The target, an OmpR/PhoB-type domain-containing protein from Planctomycetia: MTTATRELEFIAPETVAFRKKKVRVGGTSYRLLQTMFASTTGVVSVADLCPQVWGRTDVEHNTVKGAVHRARQVLMGLRHPLRCMLDGDVVRLE

The starting binder, a nanobody (VHH): QVQLVETGGGLVQPGGSLRLSCTASGFTFSIYLMTWYRQAPGKQRELVAVIFSSNGSTNYTDSVRGRFTISRDNTKNMVYLQMNSLKPEDTAVYYCNVFSFSSWGQGTQVTVSS

The predicted pose of the binder on its target:
């Protein structure tokens, strides 16, 4: 029924905004959301994500899982219609 | 020590074209999503274009869609921005970077003036 939007405003250094809401997030959530919302498909491999978020490729699974969870909580708090979900070796924004 | 060197800026008339280049060193270029940003006087730096490493997919801010094309050459550690149909509002210093880096190159000035 409601069409999902890929709109999210990024206000440096670490603030995200959606419609009437703004929230200051941590650096990892900011960069993770930047990367996910930069994707035209909403699917980003963990291998592509990790350098953008942490500057390295040897990031443990639980660290990625925790960051995806926190980014999802940010989107929920903003009442954004999309969610970040870790699915095997990819993160989906849907 | 990350280094990002932007070149290719200049003065151009509205409707003109420019191709910007960015030479990157000090990191494993091929695994990073690369970006172009721009900063006009008195404004915040804004994201213009991105290009992903693994599948080469791209995205653009609305104001440049259809006019600008980002591309990369992993063998030369370079990223490019082809800018066509330039408008006065594209006047800015242009920077390449990645989301995780806090340091910036000097940028390259693009001035679109009649």
């Amino acid at each position: 029924m409601t069409t999902a939007t890929r709109e999210l405003e990024f206000i440096a250094p670490e603030t995200v905004a959606f419609r009437k809401k703004k929230v200051r997030v941590g650096g990892t959530s900011y960069r993770l959301l930047q990367t996910m919302f930069a994707s035209t498909t909403g699917v980003v491999s963990v291998a592509d994500l990790c350098p953008q978020v942490w500057g390295r490729t040897d990031v443990e699974h639980n660290t990625v899982k925790g960051a995806v969870h926190r980014a999802r909580q940010v989107l929920m708090g903003l009442r954004h219609p999309l969610r970040c979900m870790l699915d095997g070796d990819v993160v989906r924004l849907e | 020590q990350v280094q990002l060197v932007e070149t290719g800026g200049g003065l151009v008339q509205p409707g003109g074209s420019l191709r910007l280049s960015c030479t990157a060193s000090g990191f494993t270029f091929s695994i990073y999503l690369m970006t172009w940003y721009r900063q006009a006087p008195g404004k915040q730096r804004e994201l213009v274009a991105v290009i992903f490493s693994s599948n080469g997919s791209t995205n653009y801010t609305d104001s440049v869609r259809g006019r600008f094309t980002i591309s990369r050459d992993n063998t030369k550690n370079m990223v490019y921005l082809q800018m066509n149909s330039l408008k006065p509002e594209d006047t800015a210093v242009y920077y390449c970077n990645v989301f995780s880096f806090s340091s910036w190159g000097q940028g390259t000035q693009v001035t679109v003036s009649s």

The site centres on the target's helical residues Gln34, Thr35, Ala38, Asp48, Pro51 and Gln52, with loop residues Ser39 and Thr40 alongside. Numbering runs sequentially along each chain, without an antibody scheme. All structures and binding effects here come from computation rather than experiment. Each candidate alters the binder and is compared with the working design, the best so far, which is initially the starting nanobody.

Does Phe99Leu improve binding to the target?

Prediction: No, binding declines. In CDR3, Phe99 rests against the target's Gln34 and Thr35, while the smaller leucine reaches only Gln34. The binder's Tyr32 also loses its hydrogen bond to the backbone of target Gly55. New contacts from binder residues Phe52 and Ser100 apparently do not compensate.

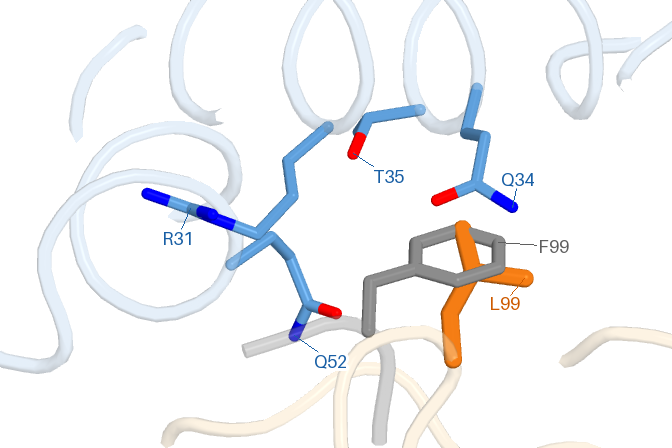
Phe99Leu near target Arg31, Gln34, Thr35 and Gln52, with the old side chain gray, the new one orange and the target's residues blue. Here and below, any dashes link polar atoms that lie close in one sampled model; the text counts only contacts that most of the models share.

Is the effect of Ser54Arg/Phe99Leu on affinity positive, negative or null?

Prediction: Negative. In CDR2, Ser54 hydrogen-bonds to target Asp48; arginine forms a salt bridge there instead and also touches target Ala47. Leu99 keeps both of phenylalanine's partners this time, but binder Tyr32 again loses its hydrogen bond. The favorable charge pairing is not enough to rescue Phe99Leu.

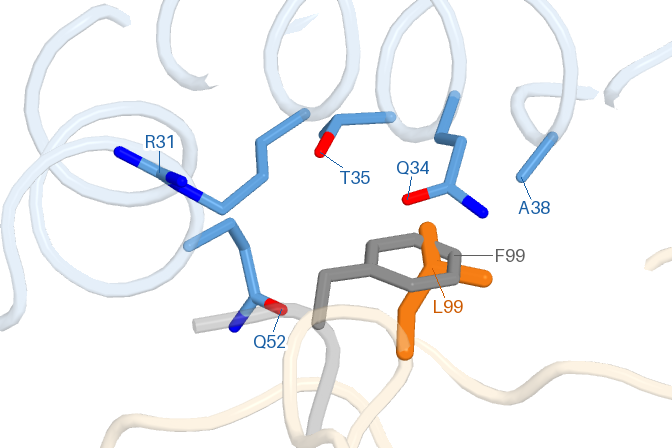
Phe99Leu near target Arg31, Gln34, Thr35, Ala38 and Gln52.

Is the Ile31His variant a stronger binder?

Prediction: No, it is much weaker, with no reliable bound arrangement. Ile31, in CDR1, lies against target Pro51. A proline ring offers a nonpolar surface, which probably suits isoleucine better than the more polar histidine.

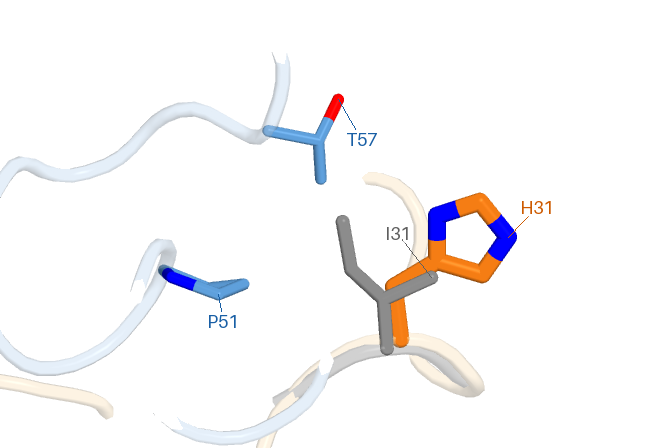
Ile31His overlaid on the working design's pose, near target Pro51 and Thr57.

Claim: Ser53Thr binds better than the working design. Agree or disagree?

Prediction: Disagree; it binds far worse. Ser53, in CDR2, hydrogen-bonds to target Asp48, whereas threonine finds no lasting partner. The binder shifts, its Ser54 also lets go of Asp48, and its Phe52 leaves target Ser39 and Val44. Threonine retains the hydroxyl, so its extra methyl group may be what disturbs the loop.

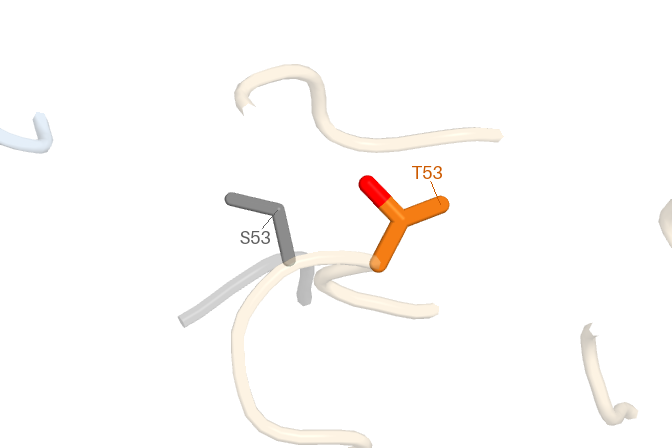
Ser53Thr, with the earlier binder overlaid on the candidate's pose.

Does Tyr32Leu/Val50Trp make this binder stickier?

Prediction: No, much less sticky, and the model cannot place it with confidence. Tyr32, in CDR1, touches target Pro51 and hydrogen-bonds to the Gly55 backbone, a bond leucine's side chain cannot make. Val50, in CDR2, sits against target Ala38, where tryptophan may be too bulky. Either change could be responsible.

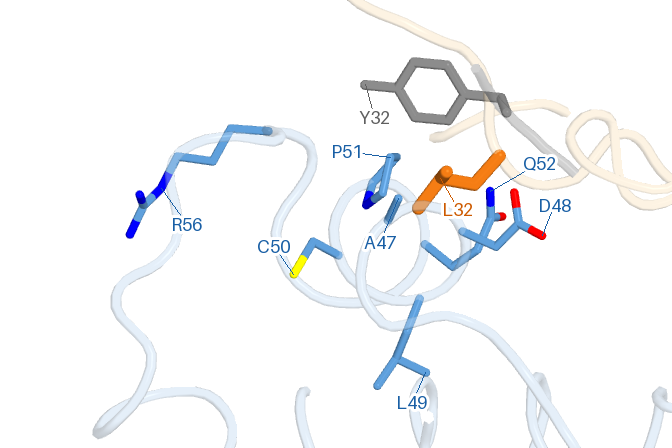
Tyr32Leu overlaid on the working design's pose, near target Asp48, Pro51, Gln52 and Arg56.

Only variants that improve binding are worth making. Does Phe52Arg qualify?

Prediction: It doesn't; binding drops sharply and no dependable pose emerges. Phe52, in CDR2, covers the target's Thr35, Ala38, Ser39 and Val44. These small, uncharged residues probably make a poor home for a long, charged side chain, even with target Asp48 nearby.

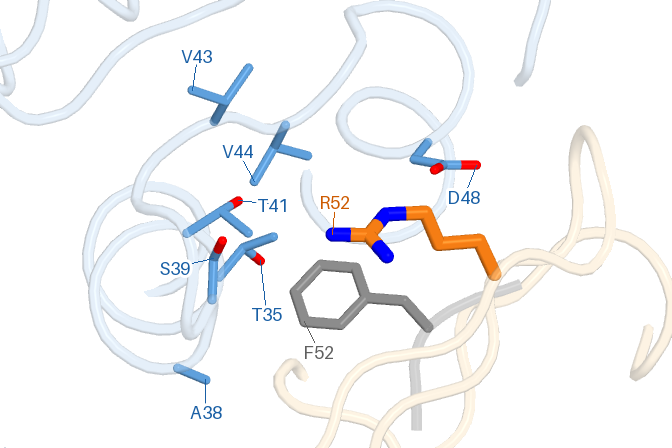
Phe52Arg near target Thr35, Ala38, Ser39, Val44 and Asp48.

Compared with the working design, does Leu33Ile/Phe99Tyr improve binding?

Prediction: No, binding declines. In CDR1, isoleucine preserves Leu33's contact with target Gln52. Tyrosine at binder position 99 keeps target Gln34 but trades Thr35 for Ala38, which binder Val50 no longer touches. The added hydroxyl may upset the packing there, although the two changes cannot be separated.

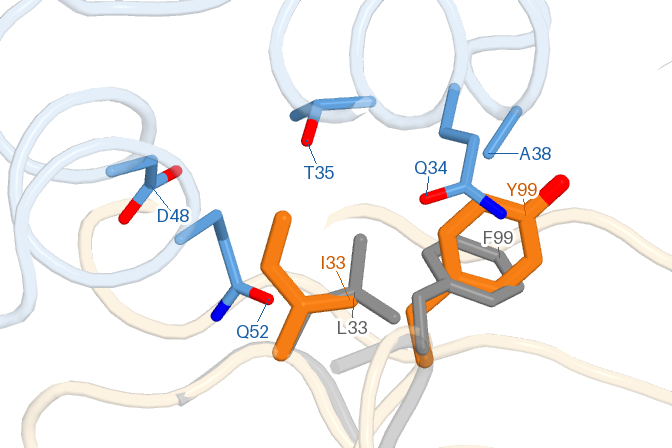
Leu33Ile/Phe99Tyr near target Gln34, Thr35, Ala38 and Gln52, with the earlier binder overlaid on the candidate's pose.

Is the effect of Phe52Thr/Asn59Ile positive, negative or null?

Prediction: Strongly negative, leaving the complex uncertain. Threonine offers much less nonpolar surface than Phe52 to the patch around target Ala38. Asn59, also in CDR2, touches target Ala38 and Thr40 and hydrogen-bonds to the Ala38 backbone, which an isoleucine side chain cannot do. Both losses may contribute.

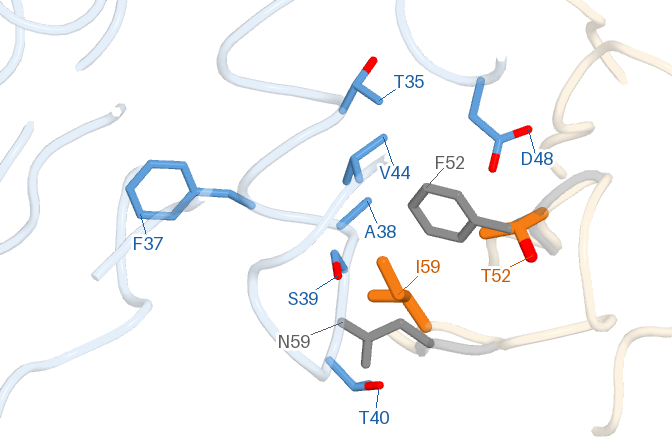
Phe52Thr/Asn59Ile overlaid on the working design's pose, near target Thr35, Ala38, Ser39 and Thr40.

Is Leu33Phe/Asn59Gly a stronger binder?

Prediction: No, it is far weaker and lacks a convincing pose. Phenylalanine puts a rigid ring where Leu33 meets target Gln52. Glycine removes the side chain with which Asn59 holds target Ala38 and Thr40. This pair alone cannot distinguish crowding from lost contact.

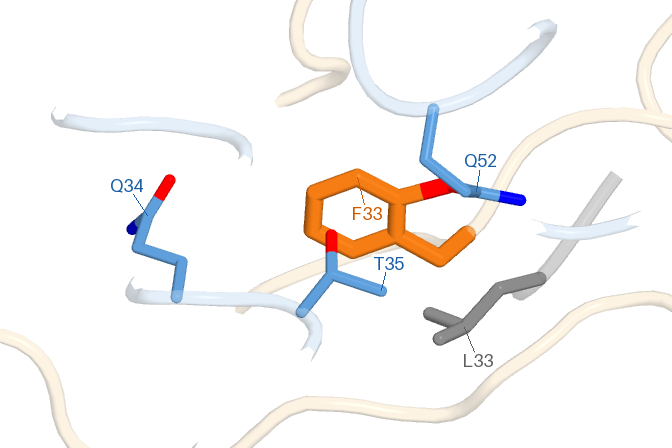
Leu33Phe near target Gln34, Thr35 and Gln52.

Claim: Leu33Phe by itself beats the working design. Agree or disagree?

Prediction: Disagree; it binds far worse, again without a trustworthy pose. The ring is thus enough to do the damage even with binder Asn59 intact. The space beside target Gln52 seems to accept leucine or isoleucine more readily than an aromatic group.

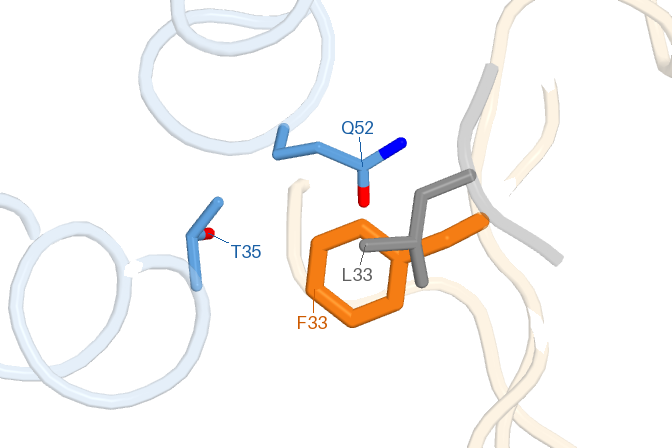
Leu33Phe near target Thr35 and Gln52.

Does Phe52Leu make the binder stickier?

Prediction: Yes, much stickier. Leucine keeps phenylalanine's contacts with target Thr35, Ala38 and Ser39, gives up Val44, and the binder settles into a shifted pose. Its Ile31 backbone now hydrogen-bonds to target Gln52, its Leu33 reaches target Thr35, and its framework Tyr37 hydrogen-bonds to target Tyr30.

In exchange, binder Ile31 leaves target Pro51, while binder Ser53 and Asn59 lose their hydrogen bonds to target Asp48 and Ala38, respectively. A smaller side chain that is still nonpolar plausibly allows a better overall fit. This candidate becomes the working design.

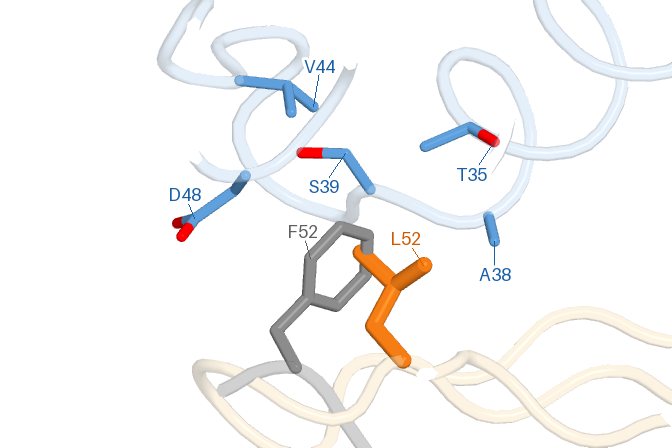
Phe52Leu near target Thr35, Ala38, Ser39, Val44 and Asp48.

If better binding is the requirement, does Leu52Ile/Ser57Trp qualify?

Prediction: It doesn't; binding falls steeply and the pose becomes unreliable. Ser57, in CDR2, nestles against target Ser39 and Thr40, hydrogen-bonding to both the backbone and side chain of Thr40. Tryptophan replaces its hydroxyl with a large ring system. Isoleucine branches closer to the backbone than Leu52 and may fit differently over target Ala38, so neither change can be singled out.

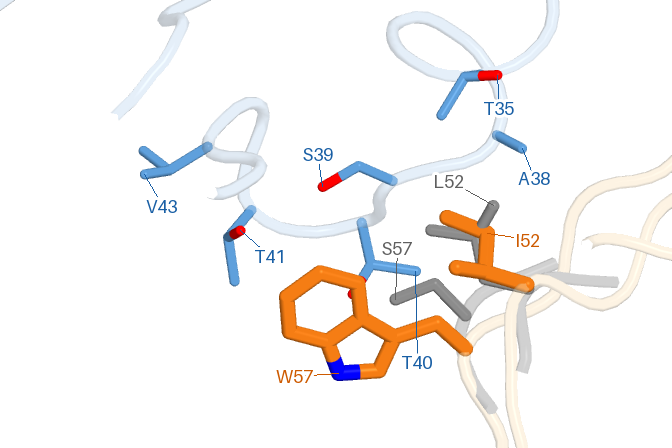
Leu52Ile/Ser57Trp near target Thr35, Ala38, Ser39 and Thr40.

Does Val50Gly/Ser100Asp improve on the working design's binding?

Prediction: No, binding declines. Glycine gives up Val50's contact with target Ala38. Ser100, in CDR3, hydrogen-bonds to the backbone of target Pro51 and Gln52; aspartate loses those bonds and only grazes target Arg31. A likely reason is that serine can donate a hydrogen bond to a backbone carbonyl and charged aspartate cannot. Nearby contacts also rearrange, and each change's share is unknown.

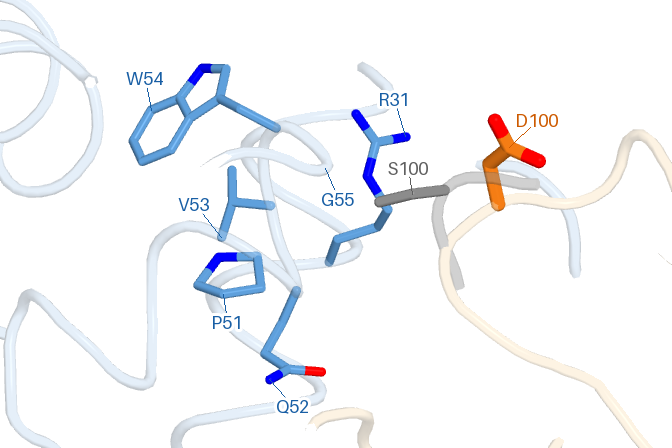
Ser100Asp near target Arg31, Pro51, Gln52 and Gly55.

Is the effect of Leu33Asp/Phe99Ile on affinity positive, negative or null?

Prediction: Strongly negative, with no well-defined complex. Leu33 now lies against target Thr35 and Gln52, where aspartate would probably bury a charge at a cost. Phe99 now rests on target Tyr30 and Arg31, which the shorter isoleucine may cover poorly. Either could explain the drop.

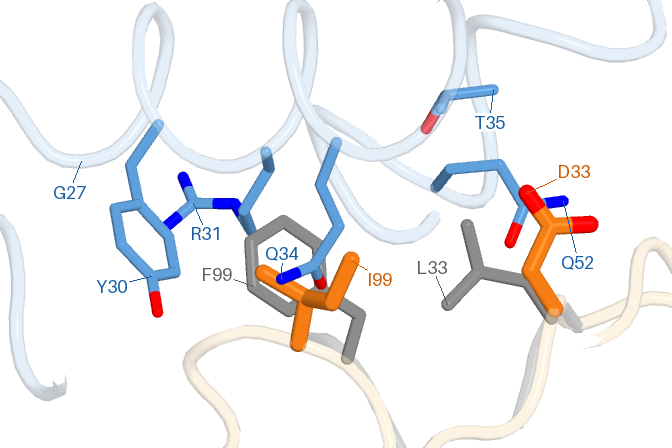
Leu33Asp/Phe99Ile overlaid on the working design's pose, near target Tyr30, Arg31, Thr35 and Gln52.

Is Thr28Ile/Phe99Leu a stronger binder?

Prediction: Yes, stronger. Leu99 keeps phenylalanine's contacts with target Tyr30 and Arg31 and adds Gln34. Position 28, in CDR1, makes no persistent target contact as either residue, so contacts do not explain any part it plays. Phe99Leu lowered predicted binding in the starting design, and the shifted pose may suit it better, but it is not tested alone here. Both changes enter the working design.

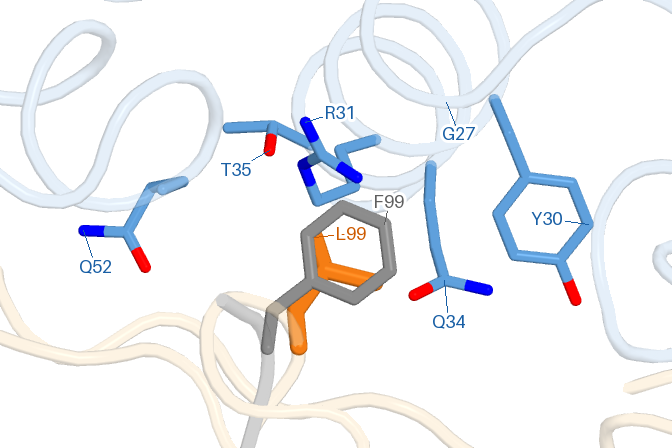
Phe99Leu near target Tyr30, Arg31, Gln34 and Thr35.

Claim: Tyr32Thr/Thr35Gln binds better than the working design. Agree or disagree?

Prediction: Disagree; it binds far worse and cannot be positioned reliably. Threonine removes the ring that Tyr32 lays against target Pro51. The binder's own Thr35, in CDR1, only brushes target Gln34, and the longer glutamine may crowd that spot. Both candidates that replace Tyr32 fare badly, though each carries another change.

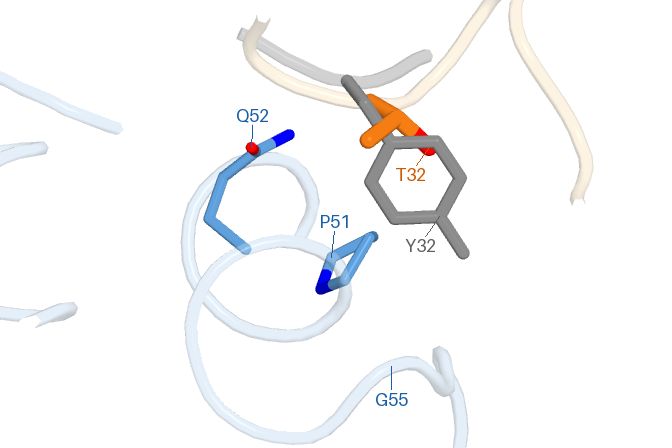
Tyr32Thr near target Pro51, Gln52 and Gly55.

The best design overall carries Thr28Ile/Phe52Leu/Phe99Leu. It is predicted to bind far better than the start, with a confidently modelled interface.

Its sequence: QVQLVETGGGLVQPGGSLRLSCTASGFIFSIYLMTWYRQAPGKQRELVAVILSSNGSTNYTDSVRGRFTISRDNTKNMVYLQMNSLKPEDTAVYYCNVLSFSSWGQGTQVTVSS

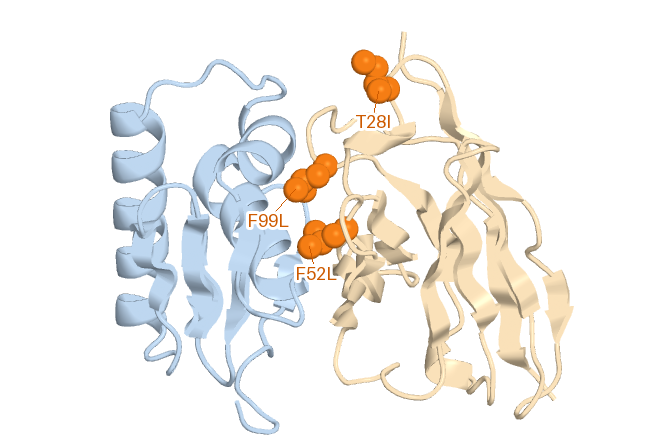
The whole final complex, with the target pale blue, the binder pale orange and the side chains that differ from the start as orange spheres.

Against this target, the predictions favor moderately sized nonpolar side chains at the centre of the interface. The clearest case is binder Leu52 on target Ala38 and Ser39, with binder Val50 beside it. Binder Leu33 fits against target Thr35 and Gln52, and, in the shifted pose, binder Leu99 lies along target Tyr30, Arg31 and Gln34. Binder Tyr32 supplies a ring for target Pro51.

Around this core, the favored design uses small polar groups: binder Ser57 bonds to target Thr40, Asn59 to the target's backbone at Arg6 and Phe37, and Ser100 to its backbone at Pro51 and Gln52. Target Gln52 also bonds to the binder's backbone at 31 and 33. The framework contributes too, with Tyr37 bonding to target Tyr30 and Gln34, and Arg45 and Leu47 pairing backbone to backbone with target Ala12 and Phe10.

The predictions argue against phenylalanine at binder position 33, arginine at 52, histidine at 31 and threonine at 53, each judged in the starting design. Tryptophan at 50 or 57, aspartate at 33 or 100, and replacing Tyr32 also look unfavorable, though that evidence comes only from paired changes.